Mutations in a minibinder against a PaaI family thioesterase

The target was a PaaI family thioesterase from Pseudomonadota.

Target sequence: MTVRAVDFSLDPDKTGYELAQRWLEQRQPGGFFERLRVEPTEVSTGRMVLRCEIDEGHANLAGLVHGGVTASLIDMGGGGAAMTLIGADETILTSDLAVRYLAPGRLDRGPFIATGHVSHRSGRRMVAQVEVLDAAGTVLAEGSIGVAIRARSAQPGEDKAGDRR

Starting binder sequence: GYRIKRFAVIFSNGVIVYLRVVKDLRTGVIRVSERFNSRFNRVSPEDQREVLRLLREVIRGIVRAMQ

This is the structural model for those sequences.
């Protein structure tokens, strides 16, 4: 039996690019990405590529890949691309998500590949575009994600009352 | 103040343990909370024991690195 640990902490001294590179090196960012069987395969400035291994757990009632999986890949691919552009004092929040489904996702046509890139940045806003393909190269969906850049403050559940030296 | 680290500990048999590791920066006390996925309840008792043994080694390493 083998074991590995995946660090998915928001480390306060790392840029978004450094965090995204750590996810790439680990091949798995943990959390919700793990639940959906999503891992990064490429990370560069303003760009992220995700791979999703498809199985029966992704099915909808009709036996196709649930549209929520595809929407999640758009959110993750666009958010990941935007993450590569923020500093250590910054975090991102999704402000909007738009998905255009172009073809049904088939359970036997995995893996799915989501390619996200930042197409616009102005002030504290970014927009990323994402395309999702199946293993045969069929475009399953296009989408965009609006991203708000915020200061990286104490996270919920970290420390509100006990932060002292 | 607190330092919070989050890990997914992934076993080859499909067990996953989510760790939240919190260091109190005033006292140096480190606390670990664990949450197992449902796979843990479906593997053999022998595999459960091996998971727990390996997990303790992983946690020990993480705690040492945070001190």
């Amino acid at each position: 039996m083998t074991v590995r640990a995946v660090d998915f902490s928001l480390d306060p001294d790392k840029t978004g690019y450094e965090l995204a590179q750590r996810w790439l090196e680990q091949r798995q960012p943990g959390g919700f990405f793990e639940r959906l069987r999503v891992e990064p395969t490429e990370v560069s400035t303003g760009r992220m590529v995700l791979r999703c291994e498809i199985d029966e757990g992704h099915a909808n009632l009709a036996g196709l890949v649930h549209g929520g999986v595809t929407a999640s890949l758009i959110d993750m691919g666009g958010g990941g691309a935007a993450m590569t552009l923020i500093g250590a004092d910054e975090t991102i929040l999704t402000s909007d998500l738009a998905v255009r489904y172009l073809a049904p996702g088939r359970l036997d046509r995995g893996p799915f590949i989501a390619t996200g890139h930042v197409s616009h940045r102005s002030g504290r806003r970014m927009v990323a575009q994402v395309e999702v393909l199946d293993a045969a190269g069929t475009v399953l969906a296009e989408g965009s994600i609006g991203v708000a850049i915020r200061a990286r403050s104490a996270q919920p559940g970290e420390d509100k009352a006990g932060d002292r030296r | 103040g607190y330092r919070i680290k989050r890990f997914a500990v992934i076993f080859s048999n499909g067990v996953i343990v989510y760790l939240r590791v919190v260091k109190d920066l005033r006292t140096g006390v480190i606390r670990v909370s664990e949450r197992f996925n449902s796979r843990f309840n479906r593997v053999s008792p022998e595999d459960q024991r091996e998971v727990l043994r390996l997990l303790r080694e992983v946690i020990r390493g993480i705690v040492r690195a945070m001190q």

All structures and binding outcomes described here were predicted by a model, and none was measured experimentally.

Step 1. Mutating R to E at position 3 and R to D at position 26 was predicted to be very harmful relative to the starting binder, which remained the reference. Neither arginine had held a steady target contact, yet the variant could not be placed confidently. Direct contacts did not explain the effect of these charge reversals.

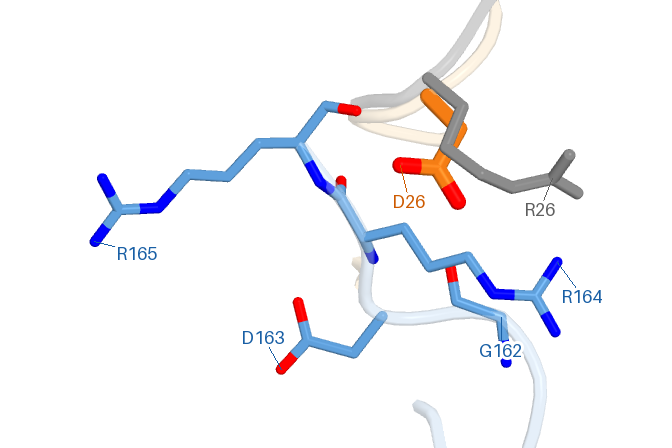
R to D at position 26, overlaid on the reference pose near target G162 to R165, with the old side chain gray, the new orange and target residues blue. In every panel, a dashed line is a polar contact in that particular model; the discussion ignores those that don't recur across predictions.

Step 2. A to Q at position 8 with D to K at position 47 was predicted to be helpful, and the variant became the reference. Binder Q8 kept the backbone hydrogen bond to target V6, while its longer, polar side chain left target F8 to rest against G30 and hydrogen-bond to the G31 backbone. Binder K47 only grazed target M1, making glutamine the likelier contributor, although neither mutation was isolated.

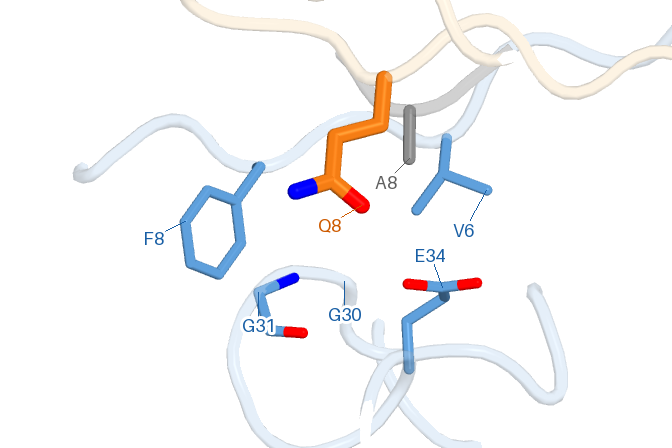
A to Q at position 8, with target V6, F8, G30, G31 and E34.

Step 3. S to D at position 12 and R to G at position 31 were predicted to be harmless, leaving the reference unchanged. Aspartate preserved serine's hydrogen bonds to target T2 and added further contact with T2 and M1, without evident benefit. Binder position 31 had no stable target contact either way.

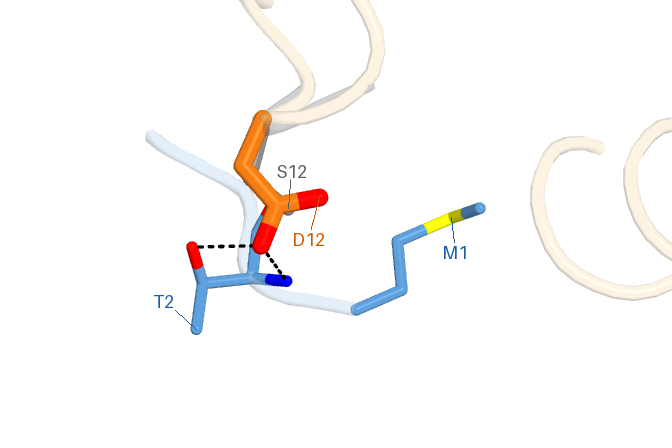
S to D at position 12 beside target M1 and T2, with the old binder overlaid on the new pose.

Step 4. Together, F to I at position 11 and Y to W at position 18 were predicted to be helpful, and both were carried forward. Isoleucine lay against target M1 and V3, as phenylalanine had. Tryptophan reached target F8 and G31, where tyrosine had made no steady contact, so its larger ring plausibly contributed.

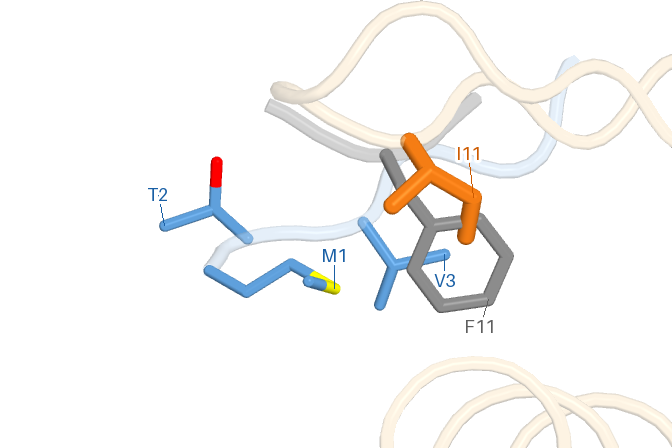
F to I at position 11, with target M1, T2 and V3.

Step 5. W to P at position 18 with L to I at position 54 was predicted to be very harmful. Binder I54 still touched target M1 and V3, but P18 lost tryptophan's contacts with target F8 and G31. Proline also lacks a backbone amide hydrogen and may have disturbed the binder's second strand.

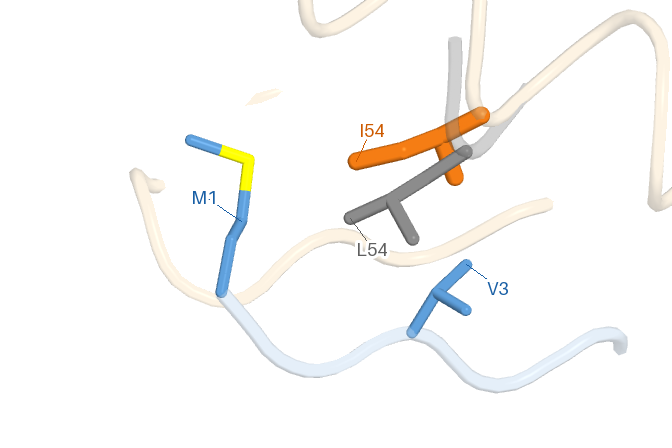
L to I at position 54, with target M1 and V3.

Step 6. Changing F to M at position 7 and N to D at position 13 was predicted to be strongly harmful. Methionine retained contact with target V6 and D7 and added A5. Aspartate, however, lost target M1, and neighboring binder S12 lost some contact with target T2, suggesting that a charge there unsettled the loop.

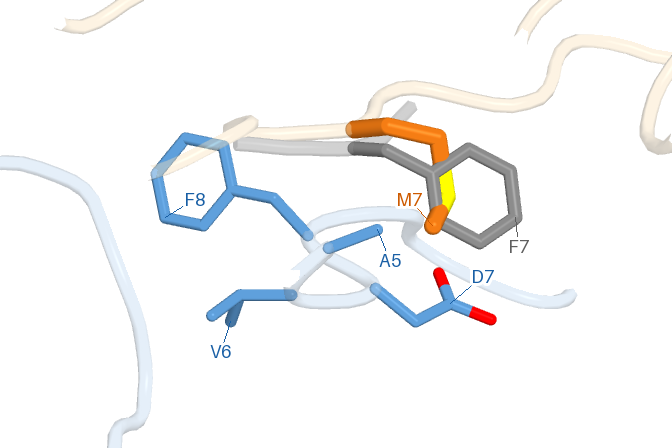
F to M at position 7, with target A5 to F8.

Step 7. For I to E at position 10 with L to I at position 54, the predicted effect was very harmful. Binder I10 had paired with the target R4 backbone and rested against target E34, and the variant gave no reliable complex. Repulsion between glutamates was plausible, although I54 had also appeared in step 5 and could have shared responsibility.

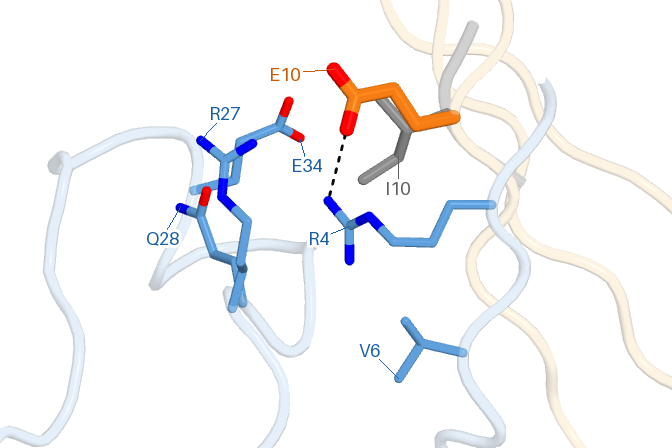
I to E at position 10, with target R4, V6 and E34.

Step 8. Three reversions, Q to A at position 8, W to Y at position 18 and K to D at position 47, were predicted to be highly harmful. Alanine touched target F8 but could not replace glutamine's hydrogen bonds to target G31 and E34. Tyrosine offered target F8 a smaller ring, while position 47 still met target M1. The contacts thus pointed toward positions 8 and 18 without separating them.

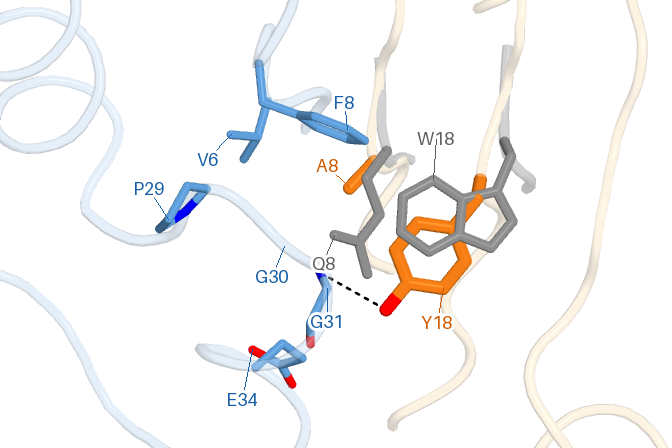
Q to A at position 8 and W to Y at position 18, with target F8, G30, G31 and E34.

Step 9. K to R at position 5, R to Q at position 6 and E to R at position 50 were predicted to be very harmful. Binder K5 had formed salt bridges with target D7 and D11, whereas R5 bridged only to D7. Positions 6 and 50 kept their contacts, so the lost bridge was the most visible candidate cause.

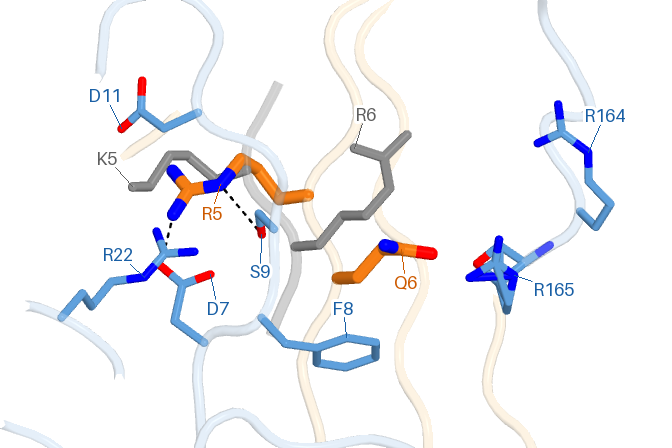
K to R at position 5 and R to Q at position 6, with target D7, F8, S9 and D11.

Step 10. Pairing V to L at position 9 with L to K at position 54 was predicted to be severely harmful. Binder L9 settled against target A5, but positions 13, 47 and 54 lost target M1, and binder V58 lost target V3. A charged lysine probably disrupted this largely nonpolar cluster.

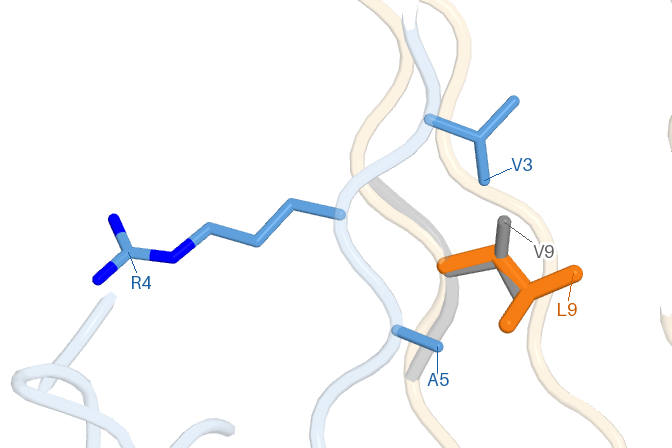
V to L at position 9, with target V3, R4 and A5.

Step 11. K to R at position 5 with S to D at position 12 was predicted to be very harmful. Arginine again lost the salt bridge to target D11, despite gaining a hydrogen bond to S9. Binder D12 made the same contacts as in step 3, where it had been tolerated, which strengthened the case for lysine at position 5.

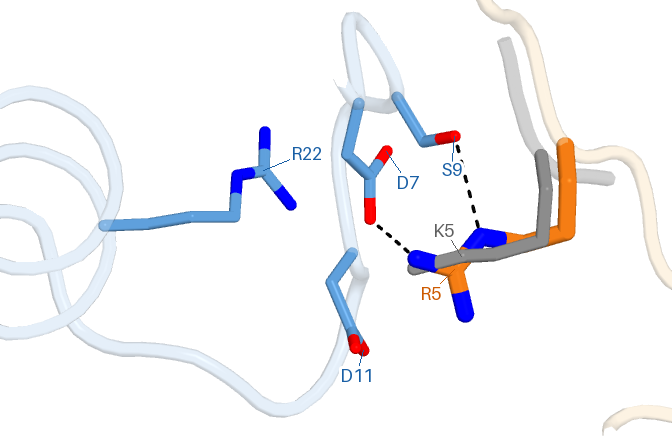
K to R at position 5, with target D7, S9, D11 and R22.

Step 12. N to I at position 13, I to R at position 16 and K to D at position 47 were predicted to be helpful, giving a new reference. Binder I13 offered target M1 a nonpolar partner in place of an amide. Binder R16 formed a salt bridge with target E34, which isoleucine had only brushed, and position 47 stayed against target M1. Their individual contributions were unresolved.

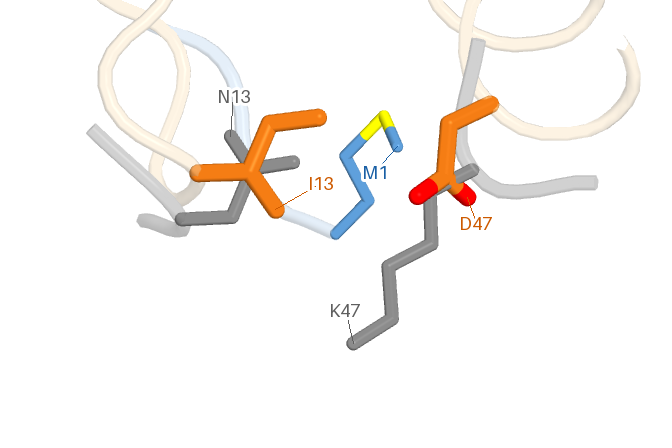
N to I at position 13 and K to D at position 47, with target M1.

Step 13. Introducing Q to R at position 8 and I to W at position 13 was predicted to be very harmful. The model found no convincing binding arrangement. The bulkier residues may have fitted poorly where glutamine had bonded to target G31 and E34, or where isoleucine had met target M1.

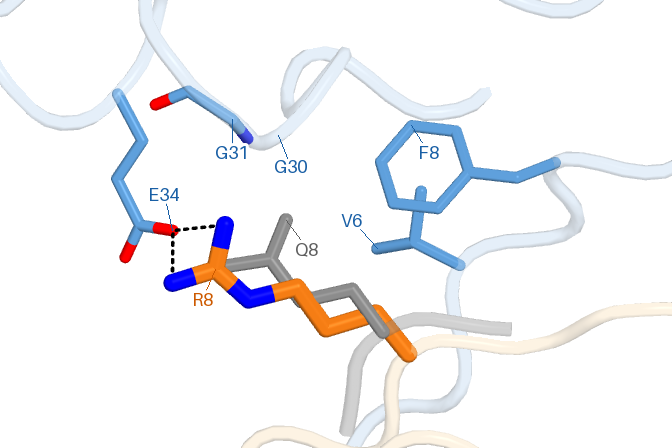
Q to R at position 8, with target V6, F8, G30, G31 and E34.

Step 14. R to K at position 20 and R to Q at position 26 were predicted to be harmless, and the reference stood. Only a marginal contact between binder R20 and target G157 disappeared, and position 26 had no steady partner before or after.

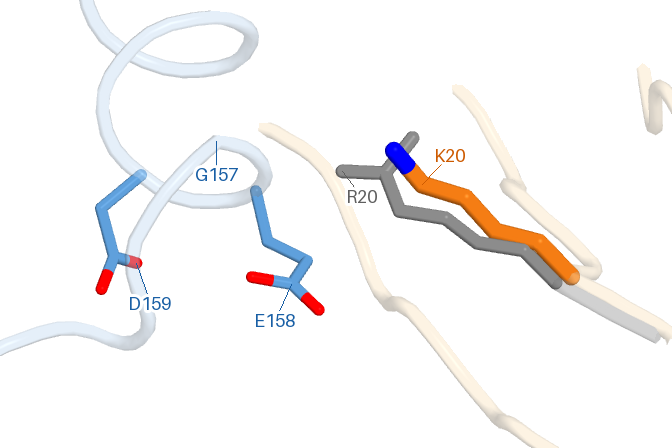
R to K at position 20, with target G157, E158 and D159.

Step 15. K to S at position 5 combined with I to K at position 11 was predicted to be strongly harmful. The binder could no longer be positioned reliably. Serine could not replace the salt bridges to target D7 and D11, and lysine presumably suited the nonpolar target M1 and V3 poorly.

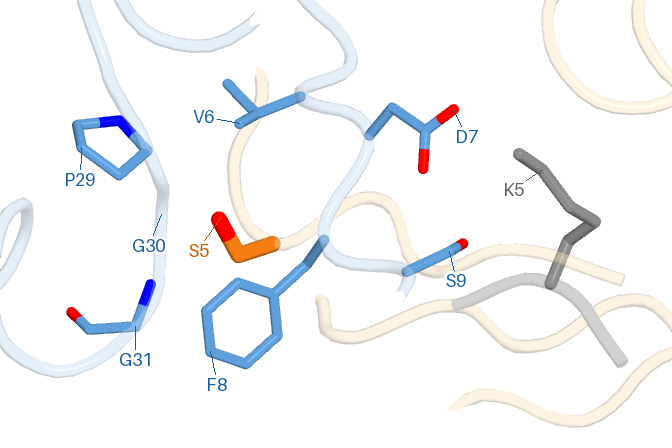
K to S at position 5, overlaid on the reference pose near target V6 to S9.

Step 16. R to K at position 6, I to T at position 10 and S to N at position 12 were predicted to be very harmful. Backbone pairing survived at all three sites, but binder positions 8, 10 and 16 no longer nestled against target E34. The smaller, more polar threonine may have loosened that patch.

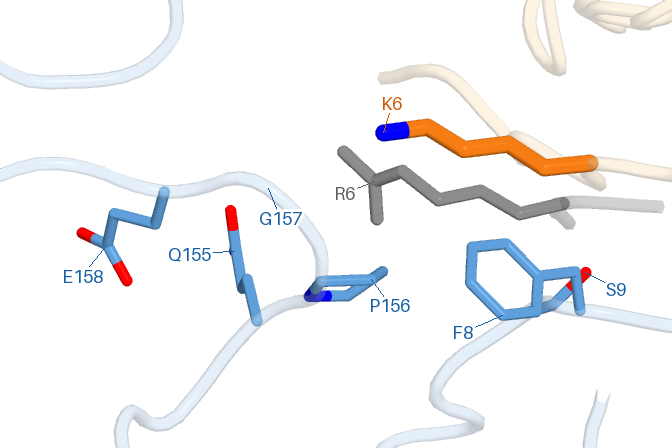
R to K at position 6, with target F8, S9 and Q155 to E158.

Step 17. Reverting I to F at position 11 and R to I at position 16 was predicted to be harmless, and the reference was retained. Phenylalanine still covered target M1 and V3, while the salt bridge to target E34 disappeared. That bridge therefore seemed dispensable, hinting that the gain in step 12 owed more to position 13 or 47.

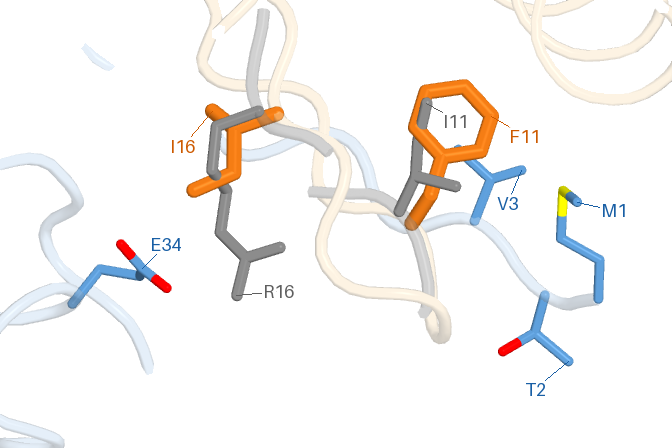
I to F at position 11 and R to I at position 16, with target M1, T2, V3 and E34.

The best design overall came from step 12 and differed from the start by carrying Q8, I11, I13, R16 and W18. It was predicted to bind far better than the starting binder, with a confidently modelled interface.

Final binder sequence: GYRIKRFQVIISIGVRVWLRVVKDLRTGVIRVSERFNSRFNRVSPEDQREVLRLLREVIRGIVRAMQ

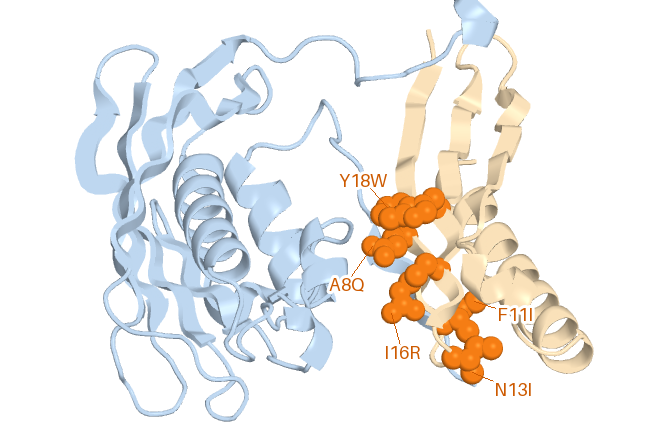
The final complex, with the target pale blue, the binder pale orange and side chains differing from the start as orange spheres.

The predictions favored a binder whose positions 6, 8, 10 and 12 paired, backbone to backbone, with the target's N-terminal stretch from T2 to S9. Alongside this pairing, they favored lysine at position 5 for target D7 and D11, glutamine at 8 for target G31 and E34, isoleucine at 10 against target E34, and a large aromatic ring at 18 for target F8. Target M1 and V3 were best served by nonpolar side chains at binder positions 11, 13, 51, 54 and 58, with either isoleucine or phenylalanine apparently acceptable at 11.

The predictions argued against arginine or serine at binder position 5, alanine or arginine at 8, polar residues at 10, proline at 18, charges at 11, 13 or 54, and even isoleucine at 54. Reversing the charges at positions 3 and 26 together was also disfavored. Because every step combined mutations, these preferences for single positions remained inferences.